The target is PurS, a subunit of the purine biosynthesis enzyme phosphoribosylformylglycinamidine synthase, from a candidate division WOR-3 bacterium.

Target sequence: MPDFRVSVIVRMREDLPEPQGMALEKVLKRLGYDKIREIRVGKVIEFNASGESKEEVKKVVENLAKSIFSNPVIEDFEIRIEEQ

Starting nanobody: QVQLVESGGGLVQAGGSLRLSCAASGRTFSTYSMGWFRQAPGKEREFVAAIISINGSTYYADSVKGRFTISRDNAKNTVYLQMNSLKPEDTAVYYCAAVDVSDGGSSGKRKRYWGQGTQVTVSS

Folding the sequences together gives this model.
């Protein structure tokens, strides 16, 4: 079976404040980097997955991302898949 | 689209309990992941709890774990938040939120709907 490298990028939804990025922005302003604005921090979940096609792997990963990898009430995700 | 109406808020002494309800109207309640947020005066709106439509999984903010329980009744199109062992810091306007997880494809960018909120006040 083909093997794929998967990255699931999870970010706080845009209409919600993201506290870790806000704390970083305050630190950067104190250090003089005040042209850097709207910092937001997210997470990436990376793994290998086997499947008959990229499309089959994508469907499985989408279902996991909707429930297990992210909280859909507060987070959005983006999936990137590369065949190995 | 969905309309959300919260109820069950009120004044309660510390250590007490309240049960919030969020009644949803619309065509596709079963495909909605539902959640509760709260906002105290002068603070940002913060996540409290969620229940996911696909598998019924639940998520809780660390500050409420073990004290609050989210549940849903699909027959009544209603989500509940059982709040036990209430503390003064739980005082806030509580908002119901809904996200249609069948919408938005693979991107995860889905519209969120809000209720009008219900006040919870916990006295010491």

The site centres on the target's Ser70–Ile74 loop, between a helix carrying Lys66, Ser67 and Ile68 and a strand carrying Glu75, Asp76 and Phe77. Another loop contributes Arg13, Leu16 and Pro17. Nanobody numbering is sequential.

All structures and binding effects here are computed, not measured. Each variant is compared with the baseline, the best design so far, beginning with the starting nanobody, which has no reliable modelled pose.

## Variant 1: positions 33 and 112

Ser33Asn in CDR1 with Arg112Gly in CDR3 comes out behind in the prediction. Neither design docks convincingly, so contacts cannot explain the difference.

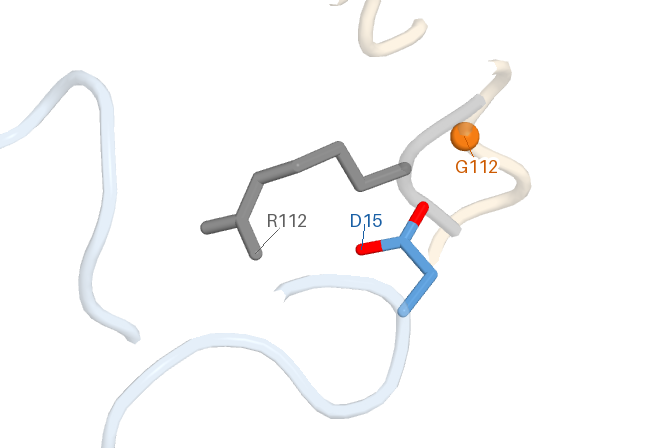
Arg112Gly near target Asp15, with the old binder laid onto the new pose; old side chains are gray, new ones orange and target residues blue. Each close-up shows one of several predicted models, with close polar atoms joined by dashes; the text counts only contacts that most of the models share.

## Variant 2: positions 57 and 112

With Ser57Leu in CDR2 and Arg112His, predicted affinity rises, and both swaps enter the baseline. A credible pose emerges: Leu57 grazes target Ser67 and Ile68, while His112 lies against target Arg13 and hydrogen-bonds to it. Removing a positive charge near that arginine may help, but glycine removed it too without a gain, and Leu57 may share the credit.

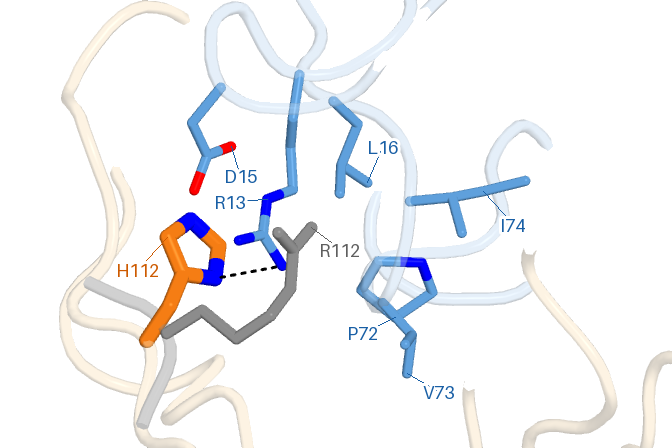
Arg112His with target Arg13, Leu16 and Val73.

## Variant 3: positions 33 and 106

Ser33Val and Ser106Thr (CDR3) come out far behind in the prediction. In the baseline, Ser33 brushes target Pro72 and Val73, and Ser106 rests on target Ile79. The variant has no dependable pose, perhaps because a branched side chain crowds one of these spots.

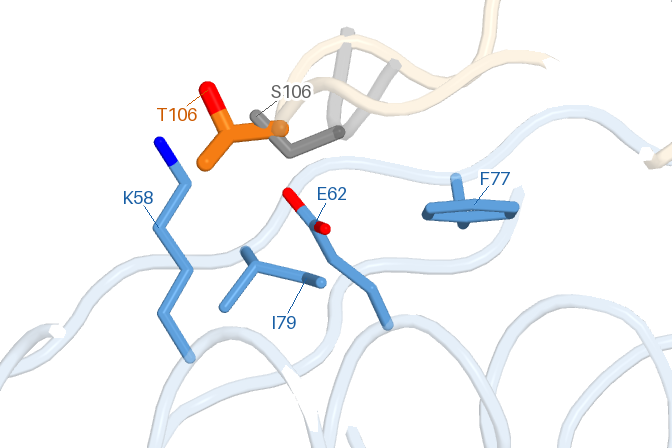
Ser106Thr with target Glu62, Phe77 and Ile79.

## Variant 4: positions 35 and 59

Under Gly35Phe (CDR1) and Tyr59His (CDR2), predicted affinity falls sharply, and the pose becomes uncertain. Gly35 sits just within reach of target Val73, probably leaving little room for a ring. Tyr59 lies against target Asn71 and hydrogen-bonds to the backbone of Ser67 and Ser70, which the shorter histidine may not reach.

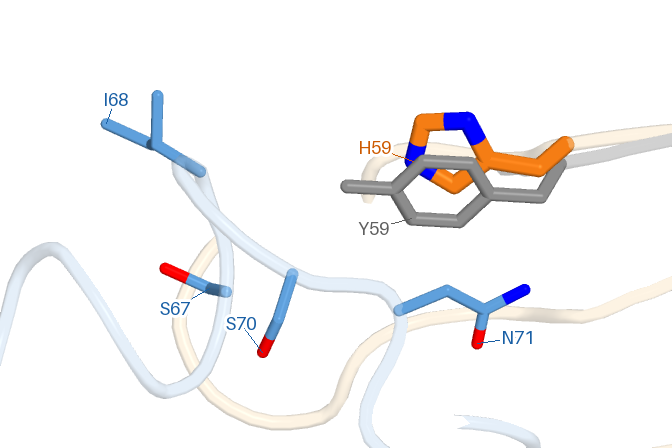
Tyr59His, laid onto the earlier pose, with target Ser67, Ser70 and Asn71.

## Variant 5: positions 55 and 112

Asn55Gly (CDR2) with His112Gln comes out about level in the prediction, and the baseline stands. Glycine gives up the asparagine's hydrogen bond to target Ser67. Gln112 preserves the interactions with target Arg13 and adds a hydrogen bond to the Val73 backbone. The effects may cancel, or both may be small.

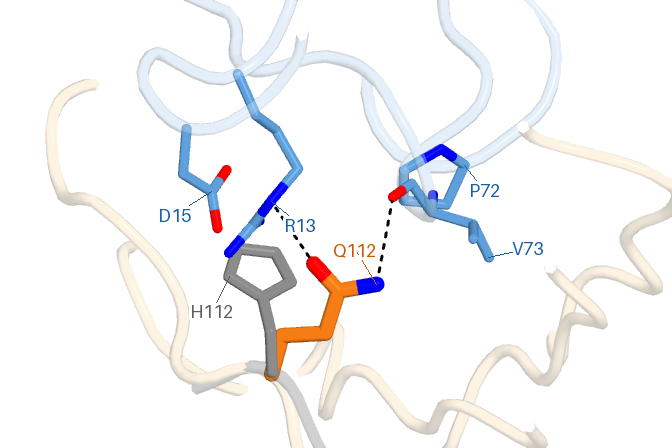
His112Gln with target Arg13 and Val73.

## Variant 6: positions 101 and 110

Val101Trp and Arg110Lys, both in CDR3, come out ahead in the prediction and are carried forward. Where valine meets only target Pro72, the broad indole also covers Lys66 and Phe77. Lys110 loses arginine's packing against Pro72, keeps the hydrogen bond to the Glu75 backbone and gains a salt bridge with Asp76. Framework Phe47 also settles against target Val73. Greater burial and charge pairing could both contribute.

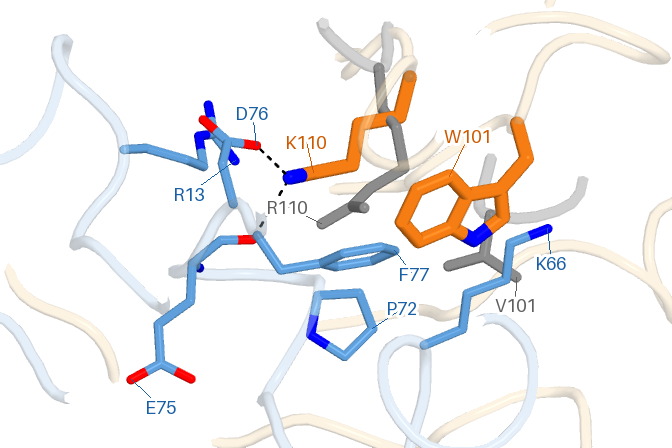
Arg110Lys and Val101Trp with target Lys66, Pro72, Glu75, Asp76 and Phe77.

## Variant 7: positions 33 and 52

Predicted affinity rises with Ser33Asp and Ile52Leu (CDR2), which join the baseline. Asp33 sits firmly against target Pro72, where serine made only glancing contact. Leu52 spans target Ser67 and Pro72 as isoleucine did, and Leu57 closes onto Ser67. This snugger fit seems to outweigh losing the Asn55 hydrogen bond to Ser67 and the Trp101 contact with Phe77.

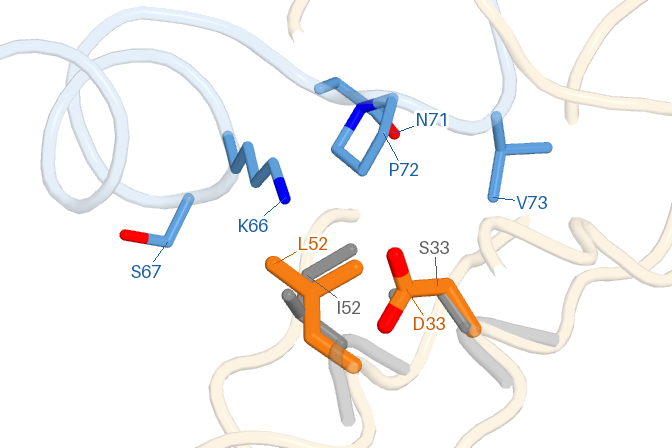
Ile52Leu and Ser33Asp with target Ser67, Pro72 and Val73.

## Variant 8: positions 35 and 52

Gly35Ile with Leu52Trp comes out far behind in the prediction. No trustworthy pose remains. Both swaps add bulk where the binder already meets the target, at Val73 and at Ser67 and Pro72 respectively, so crowding is a plausible cause.

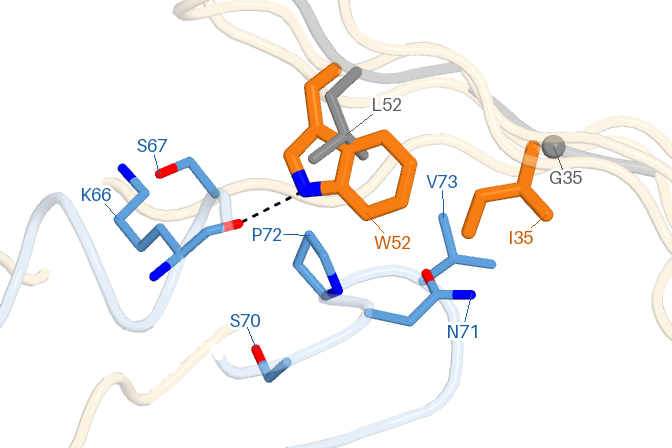
Leu52Trp and Gly35Ile with target Ser67, Pro72 and Val73.

## Variant 9: positions 57 and 59

Leu57Phe and Tyr59Trp make predicted affinity fall. Phe57 holds target Ile68 but lets go of Ser67. Trp59 rests against target Ser70 and Asn71 without tyrosine's backbone hydrogen bonds, suggesting that a larger ring is a poor substitute for the hydroxyl.

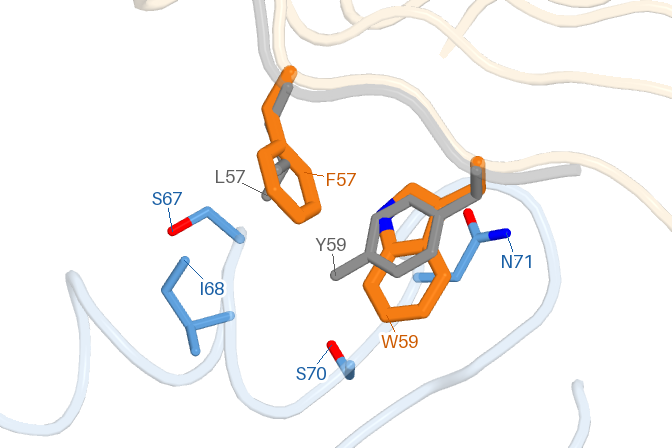
Tyr59Trp and Leu57Phe with target Ser67, Ile68, Ser70 and Asn71.

## Variant 10: positions 52 and 107

With Leu52Asp and Ser107Asp (CDR3), predicted affinity falls steeply. Asp52 keeps target Ser67 but loses Pro72, and Asp107 only skims target Phe77, which serine sat against. Trp101 shifts from Pro72 to Phe77 and Phe47 leaves Val73, although Tyr59 picks up Pro72. Carboxylates are probably costly beside these nonpolar surfaces.

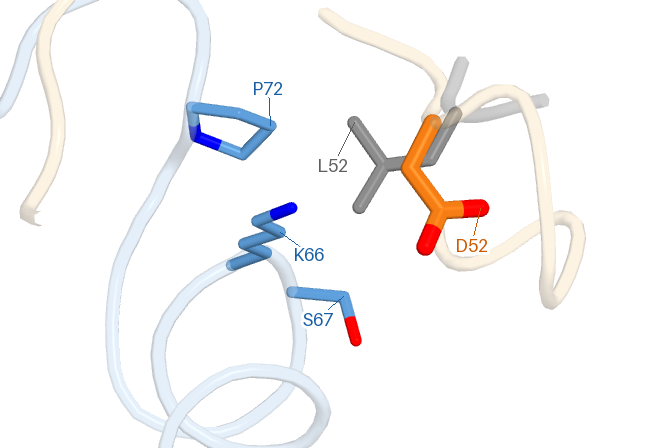
Leu52Asp with target Lys66, Ser67 and Pro72.

## Variant 11: positions 35 and 54

Gly35Trp and Ile54Val (CDR2) come out far behind in the prediction. The model no longer places the binder reliably. Ile54 has only marginal contact with target Ser67, so the likelier cause is tryptophan beside target Val73, in keeping with the other enlargements of Gly35.

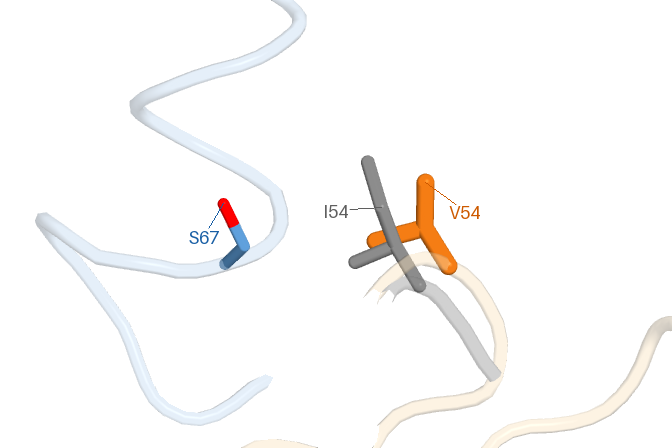
Ile54Val, laid onto the earlier pose, with target Ser67.

## Variant 12: positions 33 and 57

Asp33Ser and Leu57Ser restore the starting serines, and predicted affinity falls a long way. Ser33 has only a loose touch on target Pro72 and Val73, and Ser57 loses leucine's hold on Ser67 and Ile68. A new contact between Ile54 and target Lys66 does not compensate. At least one of the replaced side chains evidently matters.

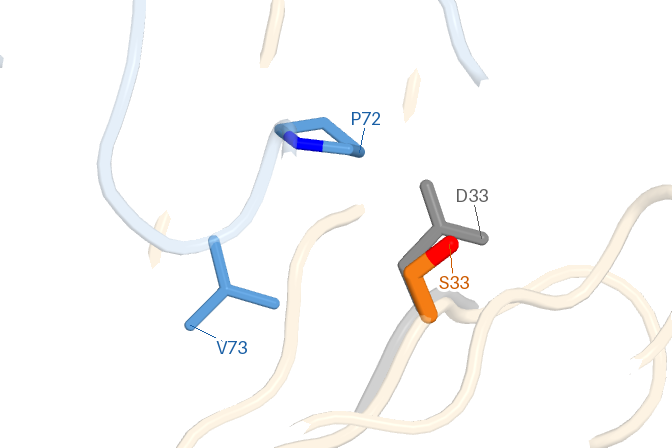
Asp33Ser with target Pro72 and Val73.

## Variant 13: positions 52 and 112

The pairing of Leu52Val and His112Trp comes out far behind in the prediction. Val52 still meets target Ser67 and Pro72. Trp112 lies against target Arg13 and Val73 but lacks the hydrogen bond to Arg13. Leu57 slips off Ser67 and Trp101 off Pro72, while Asn55 regains its bond to Ser67. Both the missing Arg13 bond and looser packing may count.

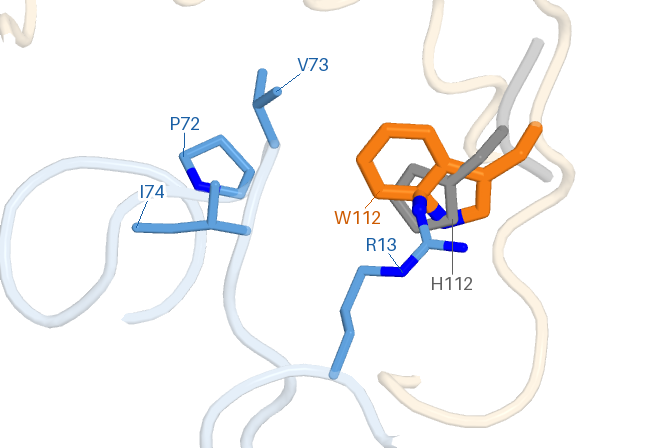
His112Trp with target Arg13, Pro72 and Val73.

## Variant 14: positions 52 and 107

Leu52Arg with Ser107Tyr brings a large fall in predicted affinity. Arg52 stays against target Pro72 and hydrogen-bonds to the backbone of Lys66 and Ser67, while Tyr107 keeps target Phe77. However, Leu57 loses Ser67 and Ile68, and Phe47 loses Val73. The long arginine may win its bonds by displacing its neighbours.

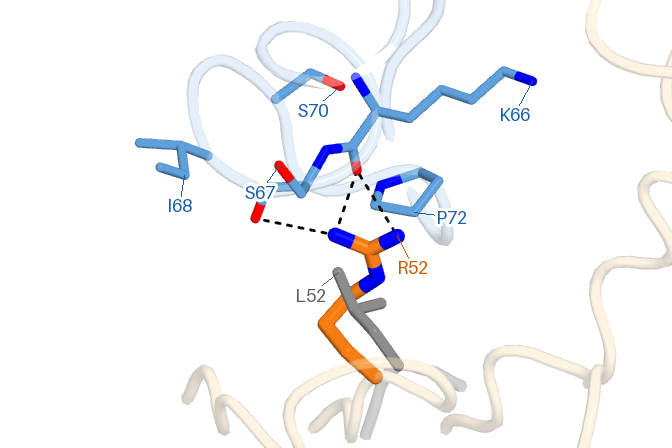
Leu52Arg with target Lys66, Ser67 and Pro72.

## Variant 15: positions 99 and 101

Val99Phe and Trp101Pro in CDR3 land far behind in the prediction. Phe99 adds target Arg13 to valine's contact with Val73, but Pro101 abandons Lys66 and Pro72. Asp33 loses Pro72, Phe47 loses Val73 and Leu52 loses Ser67. The binder seems to shift, and new contacts (Glu44 with target Met22, Tyr59 with Pro72, Trp114 with Leu16) do not make up for it.

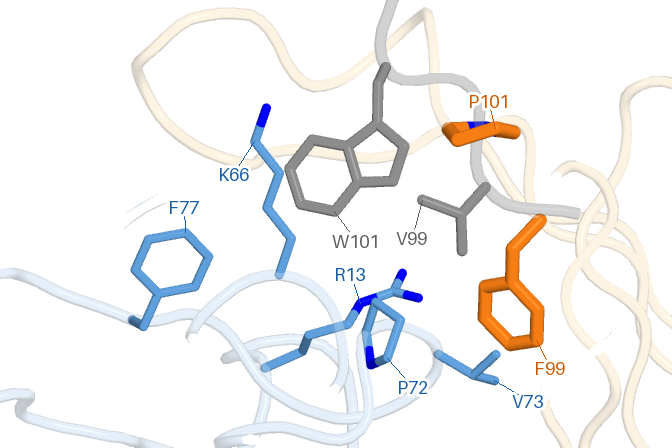
Val99Phe and Trp101Pro with target Arg13, Lys66, Pro72 and Val73.

## Variant 16: positions 50 and 54

Predicted affinity falls with Ala50Gly and Ile54Leu in CDR2. Without alanine's methyl group, position 50 scarcely reaches target Val73, and Leu54 loses isoleucine's faint contact with Ser67. Leu57 comes away from Ser67 and Ile68, though Trp101 recovers Phe77. The methyl probably fills a small gap beside Val73.

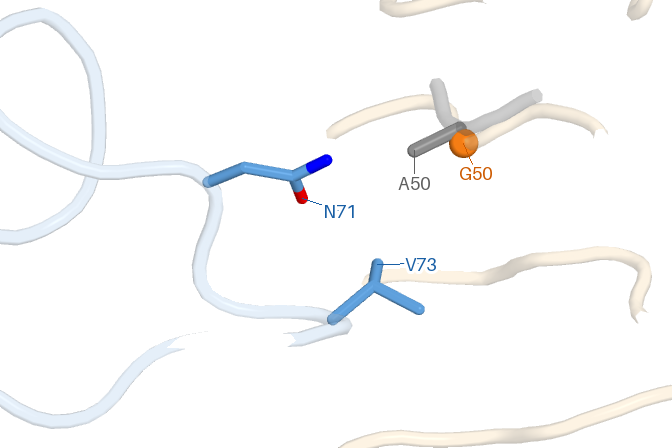
Ala50Gly with target Asn71 and Val73.

## Variant 17: positions 59 and 112

Tyr59Trp with His112Gln comes out far behind in the prediction. Gln112 retains histidine's interactions with target Arg13, whereas Trp59 again contacts Ser70 and Asn71 without the backbone hydrogen bonds. That points to position 59, though the contacts do not explain why the drop exceeds that of variant 9.

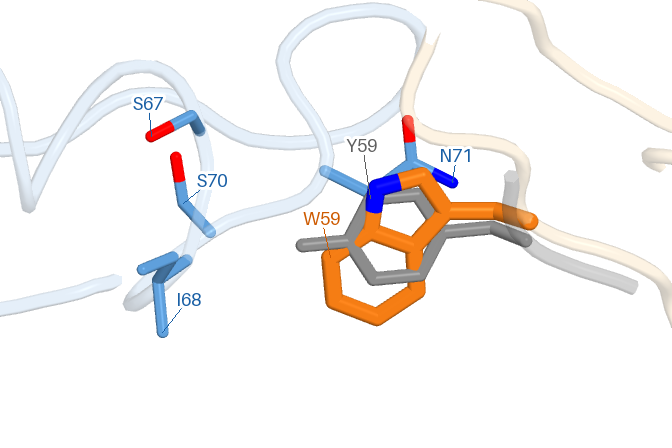
Tyr59Trp with target Ser67, Ser70 and Asn71.

## What the target wants

The best design is variant 7, carrying Ser33Asp, Ile52Leu, Ser57Leu, Val101Trp, Arg110Lys and Arg112His. It comes out far ahead of the start in the prediction, with moderate confidence in its interface.

Final nanobody: QVQLVESGGGLVQAGGSLRLSCAASGRTFSTYDMGWFRQAPGKEREFVAAILSINGLTYYADSVKGRFTISRDNAKNTVYLQMNSLKPEDTAVYYCAAVDWSDGGSSGKKKHYWGQGTQVTVSS

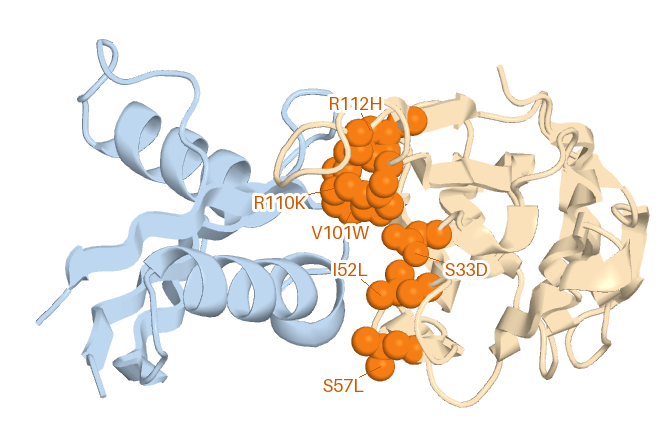
The final complex, with the target pale blue, the binder pale orange and side chains that differ from the start as orange spheres.

The predictions favor close, mostly nonpolar packing around target Pro72 and Val73. The binder's Asp33, Leu52 and Trp101 surround the proline, with the tryptophan extending to Lys66. Small Ala50 and Val99 meet the valine, as do framework Phe37 and Phe47, which also cover Ile74. Along the target helix, medium aliphatic side chains suit positions 52 and 57.

The favored polar groups have specific partners on the target: Tyr59 with the Ser67 and Ser70 backbone, Lys110 with Asp76 and the Pro72 and Glu75 backbone, and a hydrogen-bonding residue such as His112 with Arg13.

Because every swap comes paired, individual preferences remain inferences. The predictions argue against bulk at Gly35, against charged, larger or smaller replacements for Leu52, against losing the Tyr59 hydroxyl, and against trimming Ala50, Leu57 or Trp101. New contacts seem to be worth little when they loosen the fit around the central loop.